Interviewer: The most distinctive residue at this site is a lysine on a target helix, with an aspartate on one side of it and a glutamate on the other. The target is the DNA mimic protein DMP19 C-terminal domain-containing protein, from bacteria, and the binder is a nanobody. These are the two sequences.
Target: MNPGDVVDLVMELESEVNNGGLHQFFYNSSGDSTSDTINALESIGATVFADILRRAASKFPGNMPPRDTMQRRALMQEKLPRADVFRDLDKEFLAYPEDLSGLIAAYKRQFPNVAFRAREEI
Starting nanobody: QVQLQESGGGLVQAGGSLRLSCAASGTDFSTNNYGWYRQAPGKEREFVATITDDGSTYYADSVKGRFTISRDNAKNTVYLQMNSLKPEDTAVYYCAVVVISGGITRYWGQGTQVTVSS

Folding the sequences together gives this model.
């Protein structure tokens, strides 16, 4: 996974969770890349955030949301219909138990020739 | 509504200390997590510290060992004790709360200016 994709995946997770929680992250197309997003978090050293997302993913049958958006949405409507199923994990994520912006910045410094997208303000 | 009001900012020489306060109203204070963020001119707003409802604390690496976040549930107030201040700590400091009640809403205070002179 190239460094630009790593940072993009992490920033998309952050944006989705701050906007509508983990339920929104899984419901939107961002959820297609749940496994890659876990790996991206590990790559920047955000191991606490990776654990939170892994625990959220474990609420799906097979411990991982389907990659297909429509299949995942249908499964969520049937098995995970309310956003409050992720309430405790949302609270953990939004407590910012690691310096996520600092980890992103440190990762970017390893790749000075990569043009990274600007991080959206939370 | 939820309202957050910061106070305690000012001008201080490098090596000095300041204590910021954030008075919260319009929400159940004891059940919320609170955070401090800062924004220097021309930079993105950055995380400084957070305190959870159970009292756990987390800090940006740039402030660990110098800043202490705390809360007083009886006064509905969050504090940021800032010691060993450096010119790079110069910023507007914002208090924030995330309220999870049917949805996720982040509320911000208006900010308090901290200026650290060399």
């Amino acid at each position: 996974m190239n460094p630009g994709d790593v940072v993009d995946l992490v920033m998309e997770l952050e944006s989705e969770v701050n906007n509508g929680g983990l339920h929104q992250f899984f419901y939107n197309s961002s959820g297609d890349s749940t496994s890659d997003t876990i790996n991206a978090l590990e790559s920047i050293g955000a191991t606490v955030f990776a654990d939170i997302l892994r625990r959220a993913a474990s609420k799906f049958p097979g411990n991982m949301p389907p990659r297909d958006t429509m299949q995942r949405r249908a499964l969520m409507q049937e098995k995970l219909p309310r956003a409050d199923v992720f309430r405790d994990l949302d609270k953990e994520f939004l407590a910012y138990p690691e310096d996520l912006s600092g980890l992103i910045a440190a990762y970017k410094r390893q790749f000075p020739n990569v043009a990274f997208r600007a991080r959206e303000e939370i | 509504q939820v309202q957050l009001q910061e106070s305690g900012g000012g001008l201080v020489q490098a090596g000095g200390s300041l204590r910021l306060s954030c008075a919260a109203s319009g929400t159940d204070f004891s059940t919320n997590n609170y955070g401090w963020y800062r924004q220097a001119p021309g930079k993105e707003r950055e995380f400084v510290a957070t305190i959870t409802d159970d009292g756990s604390t987390y800090y940006a690496d740039s402030v660990k060992g110098r800043f202490t976040i705390s809360r007083d549930n009886a006064k509905n107030t969050v504090y940021l004790q800032m010691n060993s201040l450096k010119p790079e700590d110069t910023a507007v400091y914002y208090c924030a709360v995330v309220v999870i009640s049917g949805g996720i809403t982040r509320y911000w205070g208006q900010g308090t200016q901290v200026t650290v002179s060399s």
How does the nanobody meet that lysine?

Designer: The lysine is K91, between D90 and E92, and numbering simply runs along each chain as shown. Everything said here about structure or binding is computed, not measured, so whether any of these designs really binds is unknown. In the starting model, the nanobody's D53 in CDR2 forms a salt bridge with K91, the backbone of T31 hydrogen-bonds to it, and N33 and I100 lie against it. Nearby, T50 contacts the target's A95, Y58 rests on P97, I104 and V98 touch L94, and R106 hydrogen-bonds to N18. Acidic residues such as E14, D90, E98 and D99 are scattered around the site.

Interviewer: The first design carries D54N, next to D53 in CDR2. It swaps a negative side chain for a neutral one of similar size. What does it do?

Designer: Its predicted affinity is essentially unchanged, so the parent sequence stays as it is. Neither D54 nor N54 holds a steady contact with the target, which fits a neutral result.

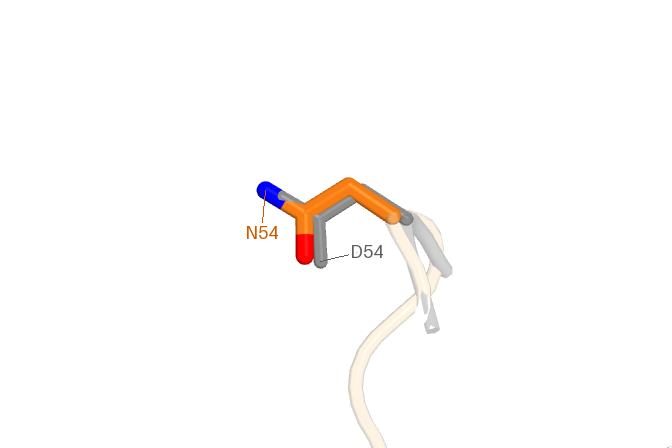
D54N in close-up, with the old side chain in gray and the new one in orange; no target residue is close enough to be drawn. Throughout, dashed lines are the polar contacts of just the one model drawn; the text follows the consensus of the predictions, so the two can differ.

Interviewer: Next is Y58W, late in CDR2, where the tyrosine rests on the target's P97. How does the larger aromatic rank?

Designer: Far lower in silico, and the parent sequence is kept. The model no longer settles on a reliable binding position, so there are no trustworthy new contacts to read. The extra bulk may not fit this version of the interface, but that is only an inference.

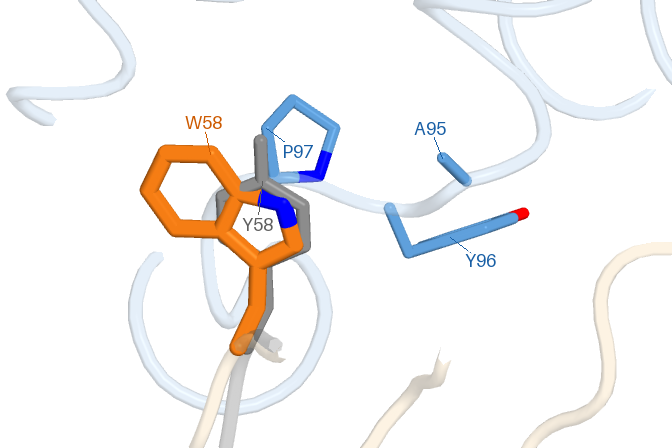
Y58W in close-up, with the target's A95, Y96 and P97.

Interviewer: The same mutation returns in company: T50R+Y58W+I104V. Position 50 is in CDR2, and 104 is in CDR3, against L94. What happens with all three?

Designer: This design is predicted to bind better, and it becomes the parent sequence. The pose shifts. R50 hydrogen-bonds to Y96 and lies against it, where T50 used A95. W58 hydrogen-bonds to the backbone of Y96 and also touches E98 and D99. V104 reaches G20, G21 and D90 as well as L94. The shift costs the T31 and D53 contacts with K91. A positive arginine plausibly suits this acidic neighborhood, but the gain belongs to the trio. Y58W alone ranks far below the start, so it needs at least one of its partners here.

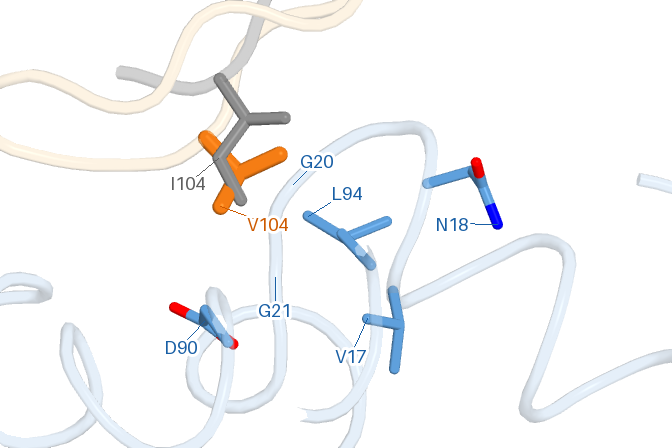
I104V in close-up, with the target's V17, N18, G20, G21, D90 and L94.

Interviewer: D54N is tried again, now on this new parent sequence. What is its effect?

Designer: This time the predicted effect is positive, and N54 is carried forward. Position 54 still has no steady contact with the target, so the contacts don't explain the gain. Losing a negative charge near an acidic surface could help, but the same swap is neutral in the starting design, so any benefit seems to depend on the surroundings.

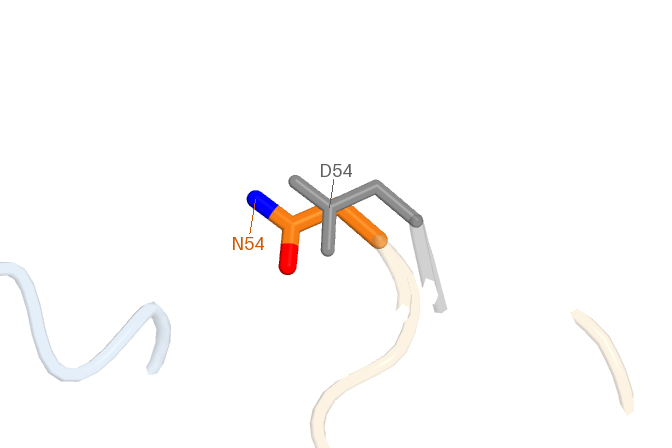
D54N in close-up on the newer parent sequence; no target residue is close enough to be drawn.

Interviewer: W58Y puts the original tyrosine back at 58 while everything else stays. How does it compare?

Designer: It underperforms in silico by a wide margin, so W58 remains. Y58 still touches Y96 and D99, but the contact with E98 and the hydrogen bond to the Y96 backbone are gone. Elsewhere, R106 loses its hydrogen bond to N19. Tyrosine is smaller and more polar than tryptophan, which may suit this pose less well.

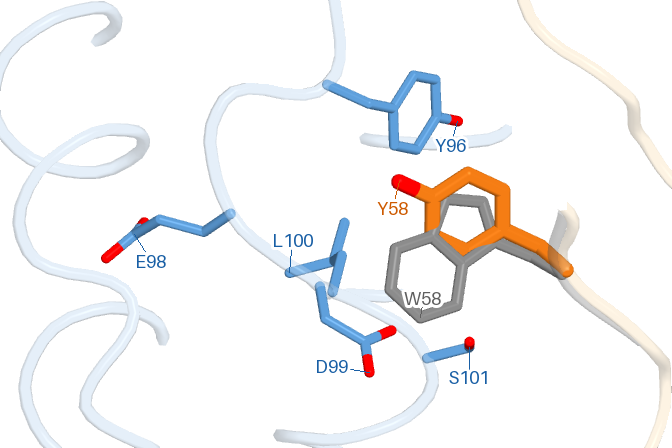
W58Y in close-up, with the target's Y96, E98, D99, L100 and S101.

Interviewer: Now CDR3. In I100Y, an isoleucine lying against K91 and L94 becomes a tyrosine. What is the result?

Designer: Predicted affinity decreases sharply, and the parent sequence keeps I100. The model gives no dependable placement for Y100, so its contacts can't be compared. A likely reason is that a bulky ring with a polar hydroxyl is a poor substitute for a compact, greasy side chain.

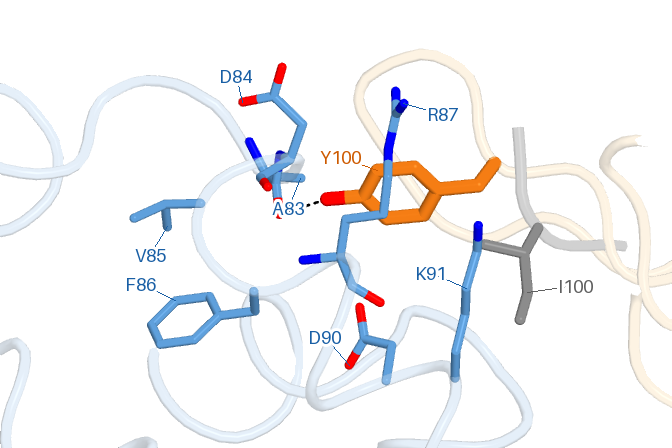
I100Y in close-up, with the target's A83, D84, V85, F86, R87, D90 and K91.

Interviewer: D53Y returns to the residue that pairs with K91 in the starting model. In the current parent sequence, D53 has no steady contact. What does a tyrosine do there?

Designer: It outperforms the parent sequence in silico by a large margin and replaces it. Y53 hydrogen-bonds to the backbone of K91 and lies against both K91 and A95, while I100 gives up its own contact with K91. An aromatic ring can cover the carbon chain of a lysine, which plausibly makes better use of K91 than an aspartate that no longer reaches it.

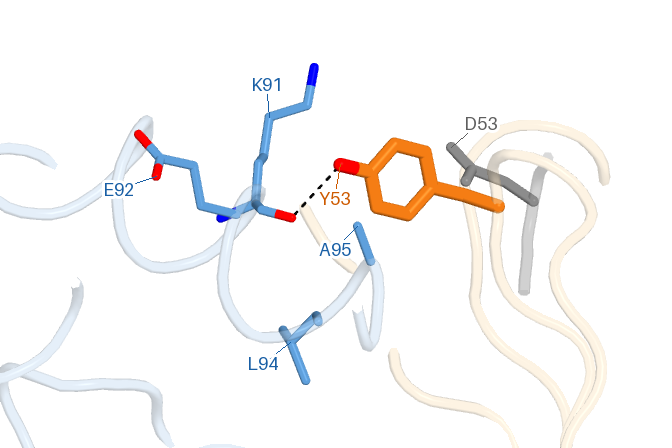
D53Y in close-up, with the target's K91, E92, L94 and A95.

Interviewer: The next design joins R50S+S56R+R106A. R50 now has a salt bridge with the target's E14 as well as its contacts with Y96, S56 only grazes A95, and R106 in CDR3 touches N18, N19 and I122. How does it fare?

Designer: It ranks far lower, and the parent sequence holds. No reliable pose emerges, and this design can't show which change does the damage. Two arginines are lost and one is added elsewhere, so a misplaced positive charge is one possible cause.

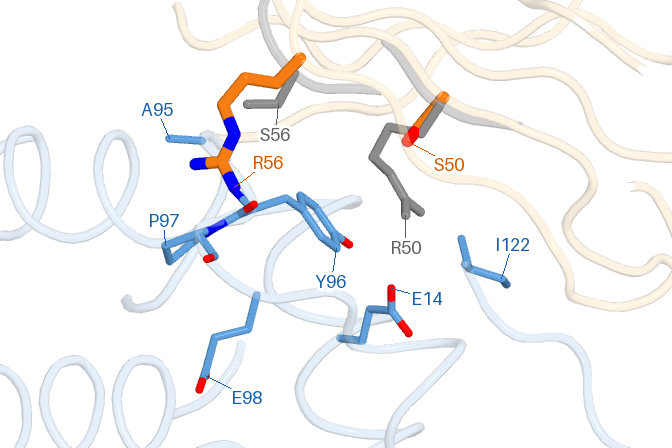
R50S and S56R in close-up, with the target's E14, A95, Y96, P97, E98 and I122.

Interviewer: R50S is then tested alone. What does that show?

Designer: The predicted effect is strongly negative, so R50 stays. Again the model finds no pose to trust. Serine is short and uncharged, so it can't be expected to replace an arginine that pairs with E14 and contacts Y96. This single change is enough for a large predicted loss, though S56R and R106A remain unjudged.

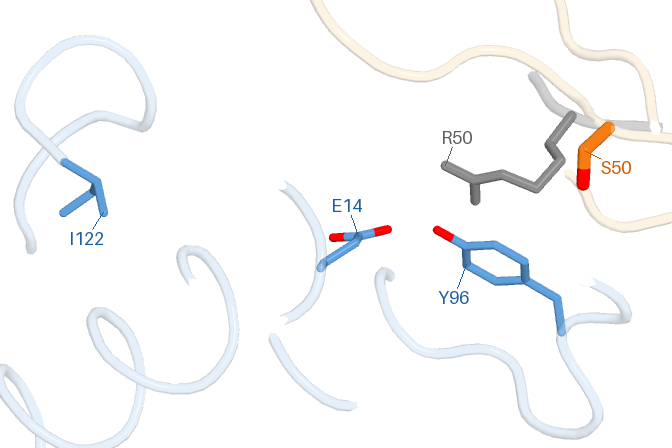
R50S in close-up, with the target's E14, Y96 and I122.

Interviewer: T52S+S101F+G102A comes next. T52 in CDR2 touches A95 and Y96. In CDR3, S101 has no steady contact, and the backbone of G102 bonds to that of D84. Where does this one rank?

Designer: Much lower than the parent sequence, which is retained. S52 keeps A95 but loses Y96, and R50 drops its hydrogen bond to Y96. F101 only brushes R87, while A102 preserves the backbone bond to D84. Serine lacks threonine's methyl group, which may explain the lost contact, but the three mutations share the blame.

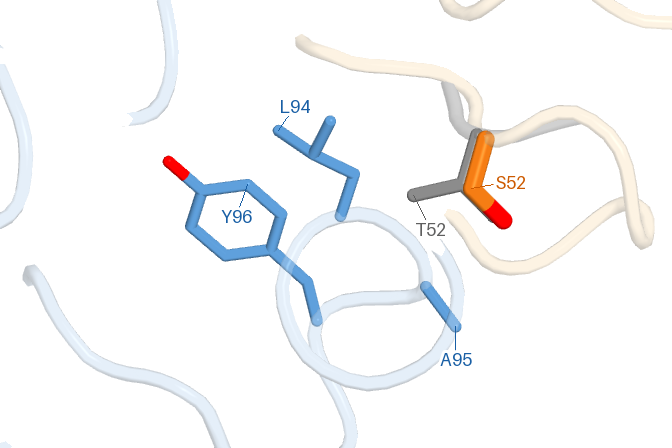
T52S in close-up, with the target's L94, A95 and Y96.

Interviewer: Another triple is Y53I+V104A+T105L. It alters the tyrosine on K91, the valine among N18, G20, G21, D90 and L94, and a threonine that just reaches N18 and N19. What is the outcome?

Designer: It is predicted to bind far worse, and none of the three is adopted. The modelled complex has no dependable arrangement. Isoleucine can't make the side-chain hydrogen bond that Y53 makes, and alanine fills less space than valine, so either could contribute. Nothing here separates them.

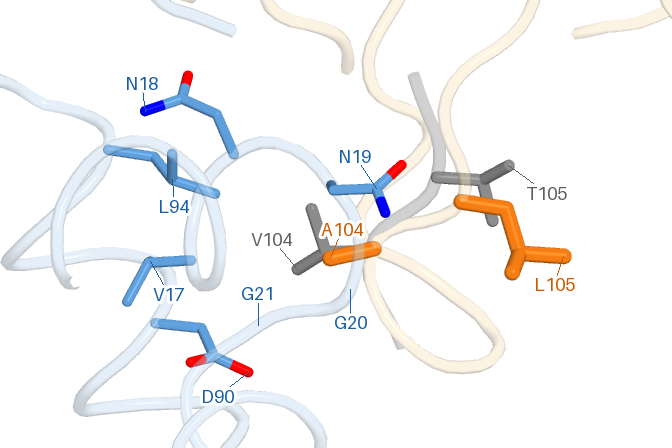
V104A and T105L in close-up, with the target's V17, N18, N19, G20, G21, D90 and L94.

Interviewer: Y59V trims an aromatic at the end of CDR2 that makes only slight contact with the target's S101. Does it matter?

Designer: Hardly: the design ranks level with the parent sequence, which keeps Y59. V59 makes the same slight contact, and the nanobody's D61 gains a touch on A105. A side chain this peripheral probably has little influence.

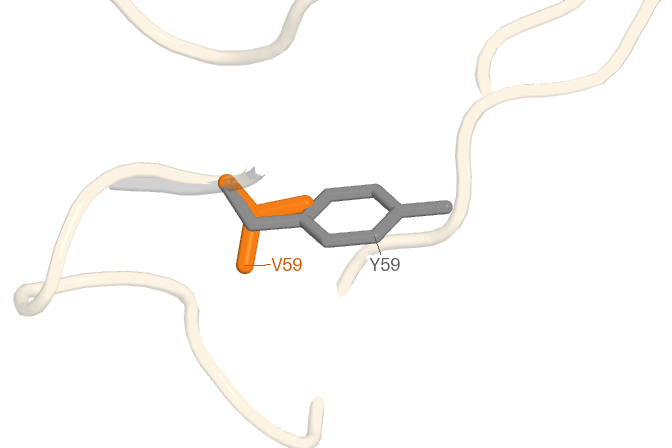
Y59V in close-up; no target residue is close enough to be drawn.

Interviewer: S101Q changes the nanobody's own S101, in CDR3, to a longer polar residue. What follows?

Designer: Predicted affinity stays about the same, and S101 is kept. Q101 finds no steady contact either. The neighboring G102 loses its backbone bond to D84 without a visible penalty, which suggests that this bond isn't essential.

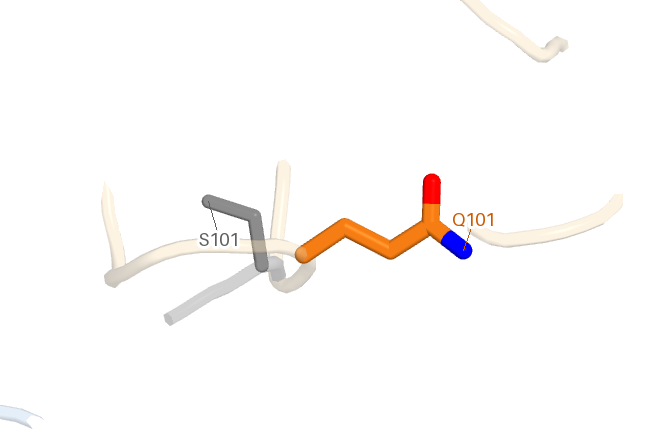
S101Q in close-up; no target residue is close enough to be drawn.

Interviewer: N33H is in CDR1, where the asparagine hydrogen-bonds to the backbone of L94. How does histidine do?

Designer: Far worse in silico, so N33 remains. H33 keeps that hydrogen bond and even adds contact with L94. Around it, though, Y53 loses its bond to the K91 backbone, T52 loses Y96, and F47 loses the target's S101. The larger ring probably disturbs its neighbors more than it helps.

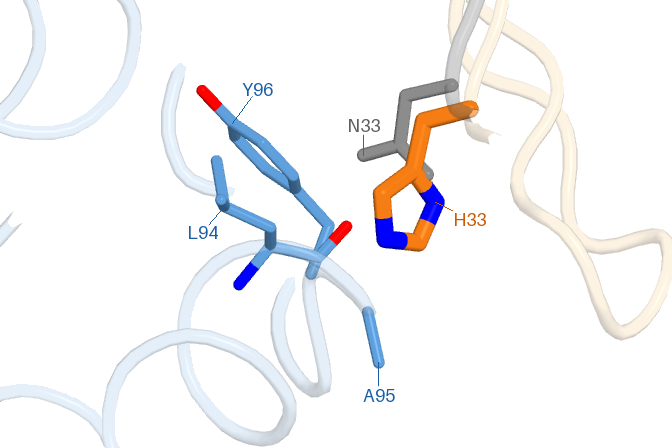
N33H in close-up, with the target's L94, A95 and Y96.

Interviewer: S101R+V104A+R106K makes three changes in CDR3, including an arginine-to-lysine swap that keeps the positive charge. What does the prediction say?

Designer: The predicted effect is negative, and large, so the parent sequence is unchanged. The model can't place this binder with confidence. V104A leaves a smaller greasy surface, and lysine can't fully copy arginine's hydrogen bonding, but the contacts don't reveal which mutation matters.

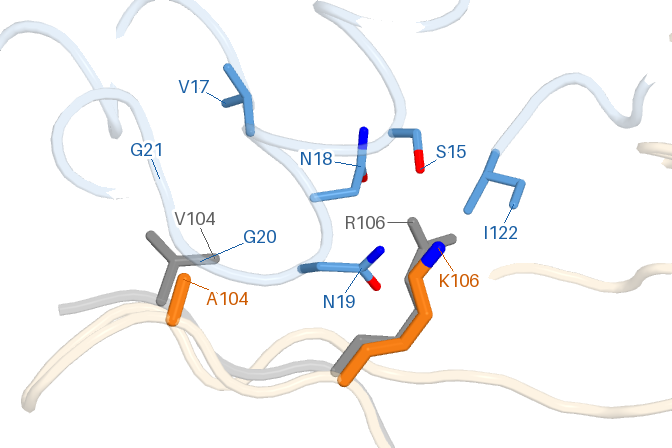
V104A and R106K in close-up, with the target's S15, V17, N18, N19, G20, G21 and I122.

Interviewer: T52A tests position 52 by itself. What happens?

Designer: The design ranks far lower, and T52 stays. A52 still touches A95 but not Y96, the same local loss seen with serine. Both replacements lack threonine's methyl group, so that small greasy contact with Y96 may be worth more than its size suggests.

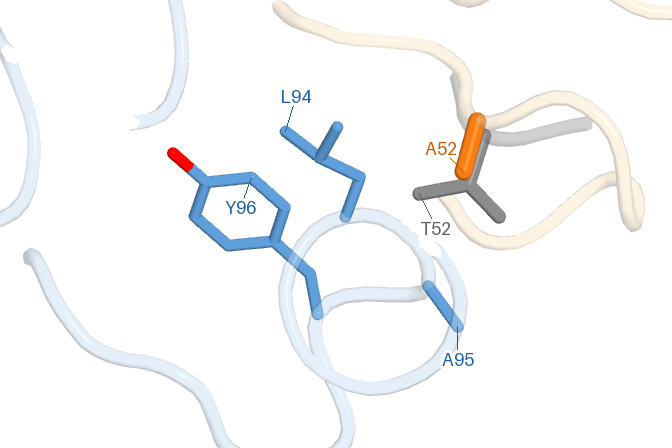
T52A in close-up, with the target's L94, A95 and Y96.

Interviewer: Finally, W58F keeps an aromatic at 58 but removes tryptophan's ring nitrogen. How does it rank?

Designer: About level with the parent sequence, so W58 is kept. F58 still touches Y96 and D99, but loses E98 and the hydrogen bond to the Y96 backbone. New hydrogen bonds from Y37 and R50 to the backbone of I122, and from R45 to E121, may compensate. Tyrosine loses the same contacts at 58 and ranks far lower, so a nonpolar ring seems to suit this spot better.

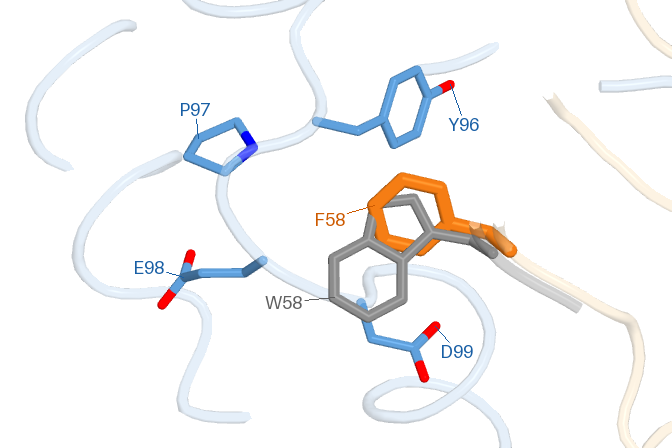
W58F in close-up, with the target's Y96, P97, E98 and D99.

Interviewer: Which sequence ends up on top?

Designer: The best design carries T50R+D53Y+D54N+Y58W+I104V, and it ranks far above the start in silico, with a confidently modelled interface.
Final nanobody: QVQLQESGGGLVQAGGSLRLSCAASGTDFSTNNYGWYRQAPGKEREFVARITYNGSTWYADSVKGRFTISRDNAKNTVYLQMNSLKPEDTAVYYCAVVVISGGVTRYWGQGTQVTVSS

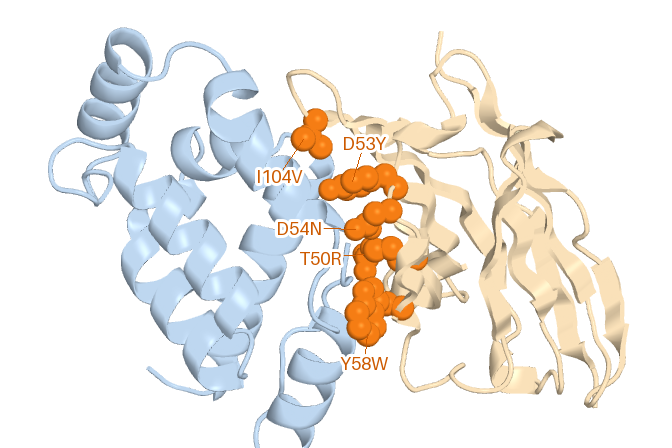
The whole final complex, with the target in pale blue, the nanobody in pale orange and the side chains that differ from the start as orange spheres.

Interviewer: What does this target want from a binder?

Designer: The predictions favor a CDR2 that grips the stretch from K91 to D99. Position 50 wants a long, positive arginine for E14 and Y96, since serine alone is predicted to be very costly. Position 52 wants threonine, and position 53 an aromatic that can cover K91 and hydrogen-bond to its backbone. Position 58 favors tryptophan or phenylalanine over tyrosine in the improved pose, although tryptophan fails by itself in the starting design.

Around that core, position 33 favors a compact asparagine over histidine, and position 100 a greasy isoleucine over tyrosine. V104 and R106 make many modelled contacts near N18 and are sensible to keep, but their replacements are tested only in groups, so their individual worth is uncertain.

Positions 59 and 101 look tolerant, given Y59V and S101Q. D54N is neutral or helpful depending on its background. The things to avoid are shortening R50, trimming T52, and adding bulk at 33 or 100. A mutation is also best judged in its current background, because Y58W and D54N both change rank when their surroundings change.